The target is an oxidoreductase, with this sequence: MEPTIYEAAGGYDGLLRLAHAWHERCLADPVASHPFGHPGQHPDHLERLATYWAEALGGPAAYTGAMADHSHVLRLHAGNGEHHDLDERAVGCFTAALQDAGFGDDGPLHDTLLAYFRWGTDLMAAHPDTPDDVPDDVPLPHWSWDGPA

The starting binder has this sequence: SREELIRRQREGFREVAEYLREEGASDEQVARFREASEAWLADYDDPRALERLYAALSDAGGDLAKSFSMFSFH

Backbone model:
Amino acid sequence: MEPTIYEAAGGYDGLLRLAHAWHERCLADPVASHPFGHPGQHPDHLERLATYWAEALGGPAAYTGAMADHSHVLRLHAGNGEHHDLDERAVGCFTAALQDAGFGDDGPLHDTLLAYFRWGTDLMAAHPDTPDDVPDDVPLPHWSWDGPA
Amino acid sequence: SREELIRRQREGFREVAEYLREEGASDEQVARFREASEAWLADYDDPRALERLYAALSDAGGDLAKSFSMFSFH
């Protein structure tokens, strides 16, 4: 029986380690650091990010069960126009964070986590014009070893 | 610490409000932004409070709102 990506990543603790590593890489990057320099960030944002990733990757439904829905996440990213440079810097930071957090620089777990993150940035960019375009009750997207589930 | 983070965020929101006024936001727009920021600081876990804060910011100032919005993923 094959593990979920969530299990293979070391569960919530592994994903939280990855979220911290990604955040540290972003803070050191002159472009990717900009979103973190302004107010309005939840004080537990890394725990919430890891909880979101856990649910998306085959773990417990703890984000949608206790925190927010996916429409909320989409609305926070909506209305920003095109930001390809920021996204590519964030992906570069994530690639480095995979190594920092012990997921290596190749292999099926590394590759699927990186592909998931790229796919996620595309989803977050889906409503570039206004948060008002985001429907209510959008389900949280799931990602499997075979890609979007 | 969480308390220190909250104090820094409140200071940041005051600075944003002053910037919005300097850039031409109306007194009413600035007041709505400040009210929304305090409402969110009082209840971080309410996703609607954060969405209302982002909406008030966007209504009051396009360029700063765009910059502010780019840091949200969670």
């Amino acid at each position: 029986m094959e593990p979920t990506i969530y299990e293979a990543a070391g569960g919530y603790d592994g994903l939280l380690r990855l979220a911290h590593a990604w955040h540290e890489r972003c803070l050191a990057d002159p472009v990717a650091s900009h979103p973190f320099g302004h107010p309005g960030q939840h004080p537990d944002h890394l725990e919430r990010l890891a909880t979101y990733w856990a649910e998306a990757l085959g773990g417990p439904a703890a984000y949608t069960g206790a925190m927010a829905d996916h429409s909320h996440v989409l609305r926070l990213h909506a209305g920003n126009g095109e930001h390809h440079d920021l996204d590519e810097r964030a992906v570069g930071c994530f690639t480095a964070a995979l190594q920092d957090a012990g997921f290596g620089d190749d292999g099926p777990l590394h590759d699927t986590l990186l592909a998931y993150f790229r796919w996620g940035t595309d989803l977050m960019a889906a409503h570039p014009d206004t948060p008002d375009d985001v429907p209510d009750d959008v389900p949280l997207p799931h990602w499997s070893w075979d890609g979007p589930a | 610490s969480r308390e220190e983070l909250i104090r820094r965020q409140r200071e940041g929101f005051r600075e944003v409000a002053e910037y919005l006024r300097e850039e031409g936001a109306s007194d009413e727009q600035v007041a709505r932004f400040r009210e929304a920021s305090e409402a969110w600081l009082a209840d971080y876990d309410d996703p609607r409070a954060l969405e209302r804060l982002y909406a008030a910011l966007s209504d009051a100032g396009g360029d700063l709102a765009k910059s502010f919005s780019m840091f949200s993923f969670h």

Every structure and every effect on binding described here is computed, not measured.

## Mutant 1: L5→Y, S58→R

L5→Y with S58→R is predicted to make the binder far more potent at binding than the starting design. In binder helix 1, Y5 keeps leucine's contact with target P43 and adds a hydrogen bond to the backbone of target Q41. In helix 3, S58 has no steady partner, whereas the longer arginine hydrogen-bonds to the target backbone at L76 and A78. Either mutation could explain the gain. Both enter the template, the best design so far, on which each new mutant is built.

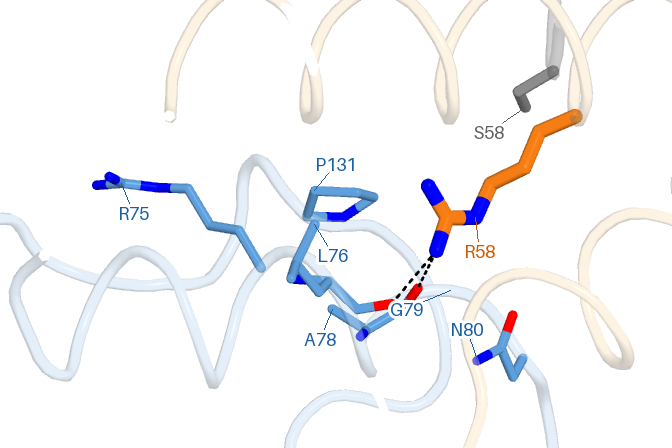
Binder S58→R beside target L76, A78 and G79, with the old side chain gray, the new one orange and target residues blue. In every panel, a dashed line is a polar contact in that particular model; the text goes by what most predictions agree on, which may be fewer bonds.

## Mutant 2: Y54→V, H74→F

With Y54→V and H74→F, predicted binding holds about steady versus the template. Valine in helix 3 only grazes target L76, which tyrosine leans against. At the binder's tip, F74 trades histidine's polar partners, target Q41, H42 and H45, for a more hydrophobic patch including L49, Y52 and M124. Gains and losses may cancel, or both may be minor. Neither mutation is kept.

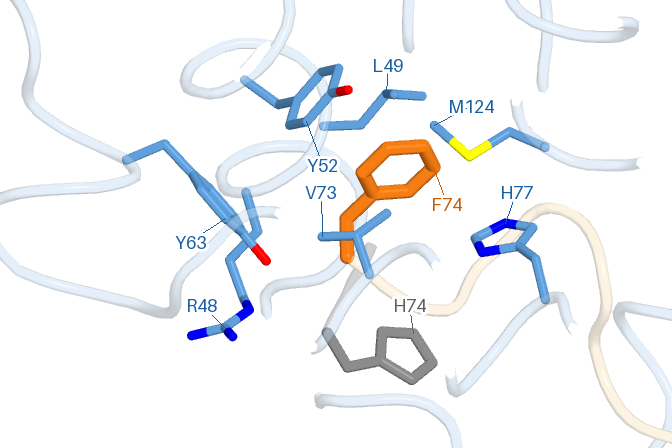
Binder H74→F among target L49, Y52, V73 and M124.

## Mutant 3: V16→F, W40→Y

V16→F with W40→Y seems to leave predicted affinity intact. The larger F16 in helix 1 reaches target H38 as well as P39. In helix 2, Y40 gives up tryptophan's contact with target Q41 but hydrogen-bonds to the G40 backbone. Either aromatic side chain appears able to cover this target loop, and the template is unchanged.

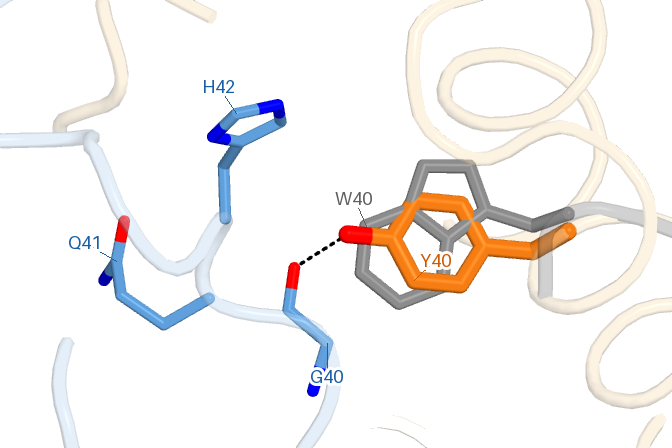
Binder W40→Y beside target G40, Q41 and H42.

## Mutant 4: S67→I, S69→V, F73→P

As a variant of the template, the mutant with S67→I, S69→V and F73→P is predicted to bind about equally well. I67 in helix 4 firms up serine's faint contact with target H38. In the binder's tail, V69 exchanges hydrogen bonds to target L76 and N80 for nonpolar contact with L86. P73 still meets target L49, Y52 and V73, though it loses M124 and a backbone bond to Y63, so a compact ring may suffice here. The template stays.

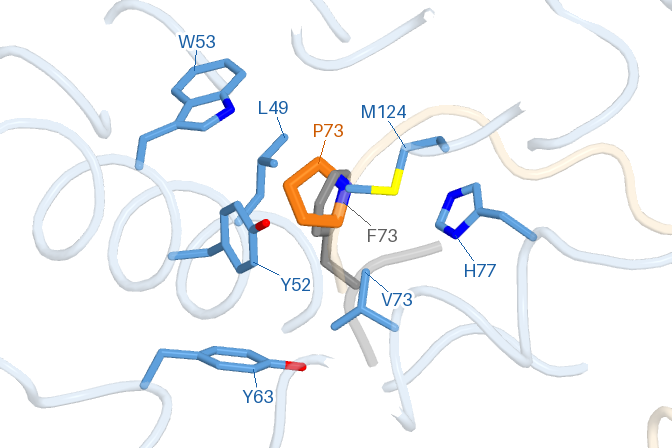
Binder F73→P among target L49, Y52, Y63 and V73.

## Mutant 5: E51→K, F68→D

E51→K with F68→D is expected to leave the binder far less potent at binding than the template. E51 in helix 3 hydrogen-bonds to target H72 and lies against R75, while F68 in helix 4 covers target H38 and P39. The mutant cannot be placed reliably on the target, so its contacts are unknown. Lysine may repel target R75, and burying aspartate may be costly. Both are dropped.

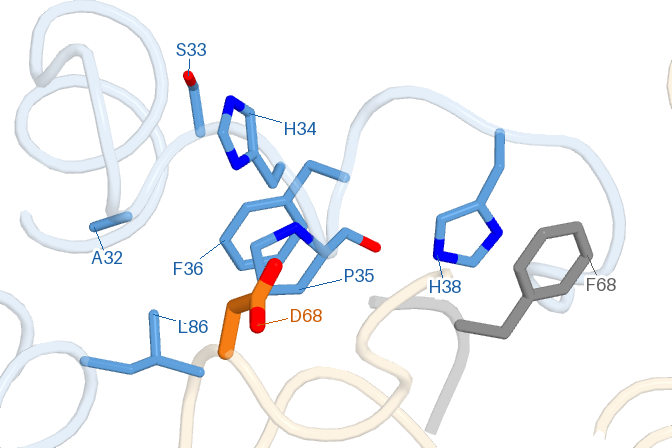
Binder F68→D, laid onto the template's pose, near target H34, P35 and H38.

## Mutant 6: Y5→L, P47→K, K66→Y

With Y5→L, P47→K and K66→Y, modelled binding deteriorates sharply versus the template. Leucine still touches target P43 but has no hydroxyl to bond with the Q41 backbone. Y66 in helix 4 loses lysine's hydrogen bond to target N80 while reaching H83 and L86. K47 keeps proline's partners, target A68 and H72, so contacts reveal little there, though proline's rigidity may help organize the start of helix 3. None is kept.

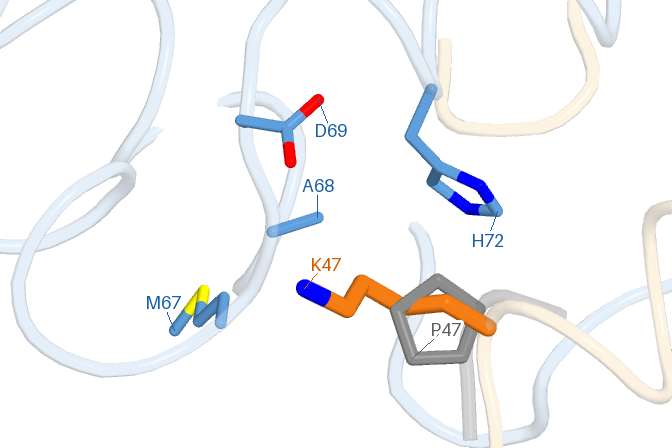
Binder P47→K beside target A68 and H72.

## Mutant 7: F13→K, L50→I

F13→K with L50→I seems to diminish predicted affinity greatly. F13 in helix 1 lies across target P39 and G40; lysine bonds to the P39 backbone but leaves G40. In helix 3, I50 keeps target L76 and swaps H72 for G40. Aromatic rings stack well against proline and glycine, so losing the ring is a plausible cause, although isoleucine may contribute. The template stands.

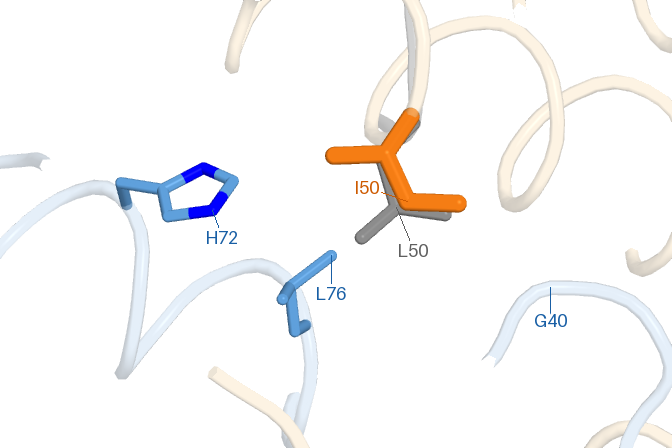
Binder L50→I near target G40, H72 and L76.

## Mutant 8: Y5→A, Y44→K

The variant carrying Y5→A and Y44→K is a weaker predicted binder than the template. Alanine loses tyrosine's hold on target Q41 and P43. In the loop before binder helix 3, K44 keeps target P43 but loses H42. Removing both rings probably leaves this part of the target loop poorly covered, and the pair is discarded.

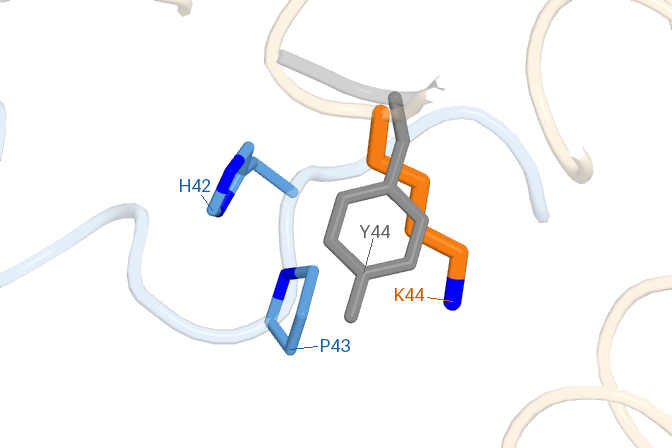
Binder Y44→K beside target H42 and P43.

## Mutant 9: F68→A, S72→F

F68→A with S72→F is predicted to leave the binder about as potent at binding as the template. Alanine gives up target H38 and P39 and merely brushes P35. In the tail, F72 loses serine's contact with target L76 and its backbone bond to H77. The contacts do not explain why these losses are tolerated, but the F68 ring seems dispensable in this pairing. Neither mutation is adopted.

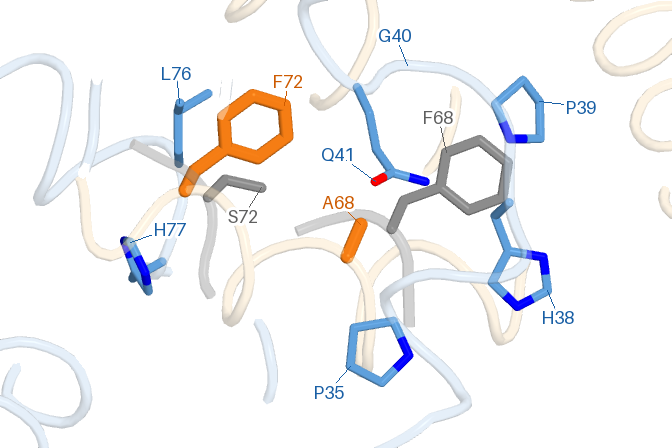
Binder S72→F and F68→A near target P35, H38, L76 and H77.

## Mutant 10: F13→I, D45→Y

With F13→I and D45→Y, computed binding falls far below the template's. I13 retains target P39 but not G40. Binder loop residue D45 has a hydrogen bond to target H42 and a salt bridge to target R48; tyrosine only rests against H42. The binder also shifts position. Mutants 2 and 9 lose that salt bridge with no net penalty, which points more toward the missing F13 ring or the lost hydrogen bond. The template remains.

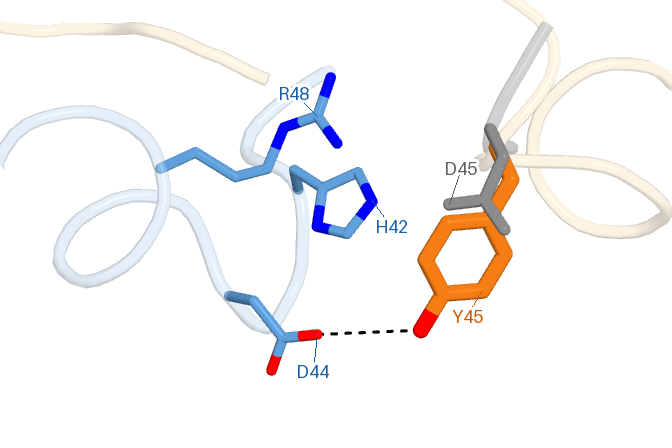
Binder D45→Y beside target H42, D44 and R48.

## Mutant 11: R48→E, S72→R

R48→E with S72→R seems to enhance predicted affinity. The binder's own R48, in helix 3, sits near the similarly positive target R75. Glutamate makes no steady contact but presumably relieves that repulsion. R72 gives up serine's backbone bond to target H77 and instead bonds to the target backbone at P35, H38, P39 and G40, a role suited to arginine's many hydrogen-bond donors. Their contributions cannot be separated, and both join the template.

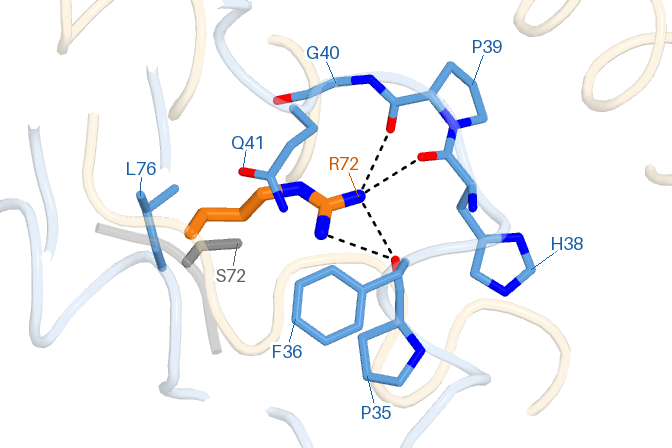
Binder S72→R near target P35, H38, P39 and G40.

## Mutant 12: W40→S, P47→S, M70→Y

As a variant of the new template, the mutant with W40→S, P47→S and M70→Y is a far weaker predicted binder. S40 loses tryptophan's contact with target G40, and S47 keeps target H72 but loses A68. In the tail, Y70 retains most of methionine's partners, apart from target H77. The small polar serines probably cover too little surface, although the stiffer tyrosine could also fit poorly. All are dropped.

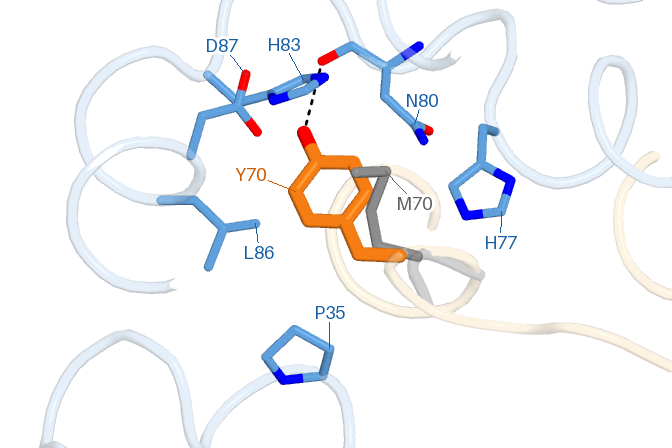
Binder M70→Y among target P35, H77, H83 and L86.

## Mutant 13: Y5→L, S67→F, R72→L

Together, Y5→L, S67→F and R72→L are expected to make the binder less potent at binding than the template. L5 loses the bond to target Q41, and L72 keeps only target L76 from arginine's network. F67 trades a backbone bond to target N80 for contacts with A32, S33, H34 and L86, and the binder sits differently. The new contacts apparently fail to repay the lost hydrogen bonds, so the template is retained.

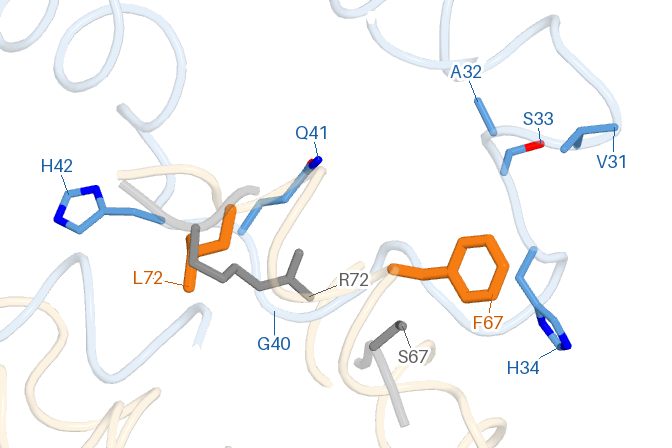
Binder R72→L and S67→F with target A32, S33, H34, G40 and Q41.

## Mutant 14: F13→Q, S67→D

With F13→Q and S67→D, predicted binding deteriorates greatly versus the template. Glutamine hardly reaches target P39, where phenylalanine sits snugly. D67 loses the backbone bond to target N80 but meets H34 and P35 and hydrogen-bonds to H38. As in mutants 7 and 10, a large loss accompanies replacement of F13, which implicates its ring without isolating it. Neither mutation is kept.

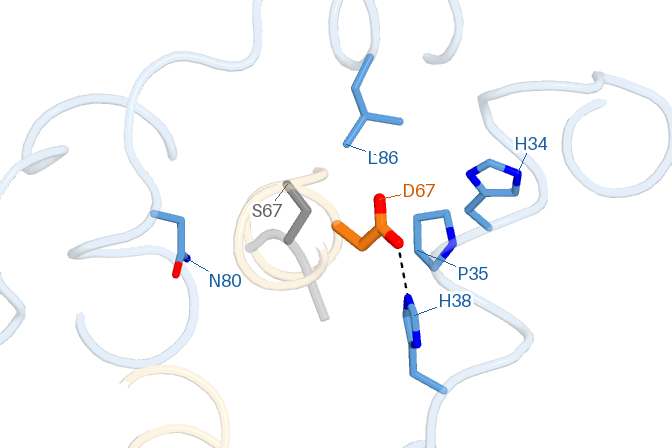
Binder S67→D near target H34, P35, H38 and N80.

## Mutant 15: Y5→A, P47→K, S69→N

Combining Y5→A, P47→K and S69→N seems to diminish modelled affinity severely. A5 again loses target Q41 and P43, while K47 still touches target A68 and H72. N69 preserves serine's bond to the target L76 backbone and adds one to N80. The drop exceeds that of mutant 8, which also carries Y5→A, hinting that P47 matters beyond its contacts, though the templates and other mutations differ. The template holds.

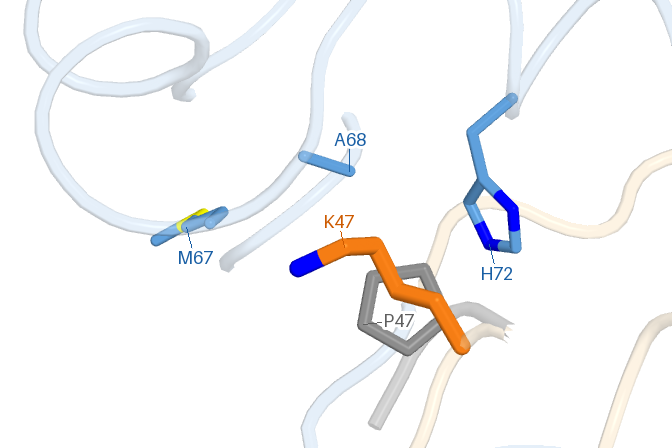
Binder P47→K next to target M67, A68 and H72.

## Mutant 16: Y54→V, R72→S, F73→P

The variant with Y54→V, R72→S and F73→P is a stronger predicted binder than the template. V54 loses tyrosine's bond to target P39 and most of its contact with L76. S72 exchanges arginine's network for a backbone bond to target H77. P73 nestles among target L49, Y52, Y63 and V73, giving up H77 and M124. The binder shifts, and its R58 gains a hydrogen bond to target N80.

Y54→V and F73→P bring no net gain in mutants 2 and 4, so the benefit may depend on this combination and the new pose. All three mutations are kept.

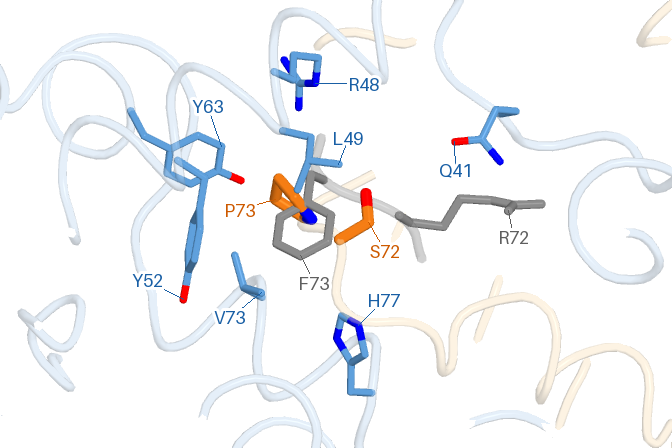
Binder F73→P and R72→S near target L49, Y52, Y63, V73 and H77.

## The final design

Mutant 16 is the best design overall, with this sequence: SREEYIRRQREGFREVAEYLREEGASDEQVARFREASEAWLADYDDPEALERLVAALRDAGGDLAKSFSMFSPH

It differs from the start by L5→Y, R48→E, Y54→V, S58→R and F73→P, and is predicted to bind far better, with a confidently modelled interface.

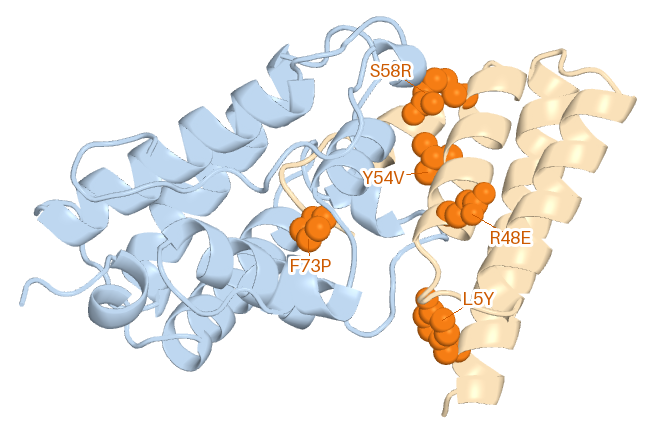
The final complex, with the target pale blue, the binder pale orange and side chains that differ from the start as orange spheres.

## What this target wants from a binder

The predictions favor aromatic cover over the target loop from P39 to P43, supplied by binder Y5, F13, W40 and Y44. Since mutations always come in groups, the evidence is firmest where it repeats: every mutant replacing Y5, F13 or the helix 3 proline, P47, fares worse.

Along helix 3, the favored design also has glutamates at 48 and 51, suiting the positive target R75, and an arginine at 58 that bonds to target A78, G79 and N80. In the tail, binder M70 meets target W22, P35, F36 and L86, while binder F71, never varied, fills a largely aromatic pocket including target Y52, W53, Y116 and F117. Binder position 73 accepts either phenylalanine or proline, and 54 and 72 tolerate small or large side chains depending on context.

The predictions argue against losing the rings at binder positions 5, 13 and 47 and, more tentatively, against serine at 40, positive charge at 48 or 51, and aspartate at 68.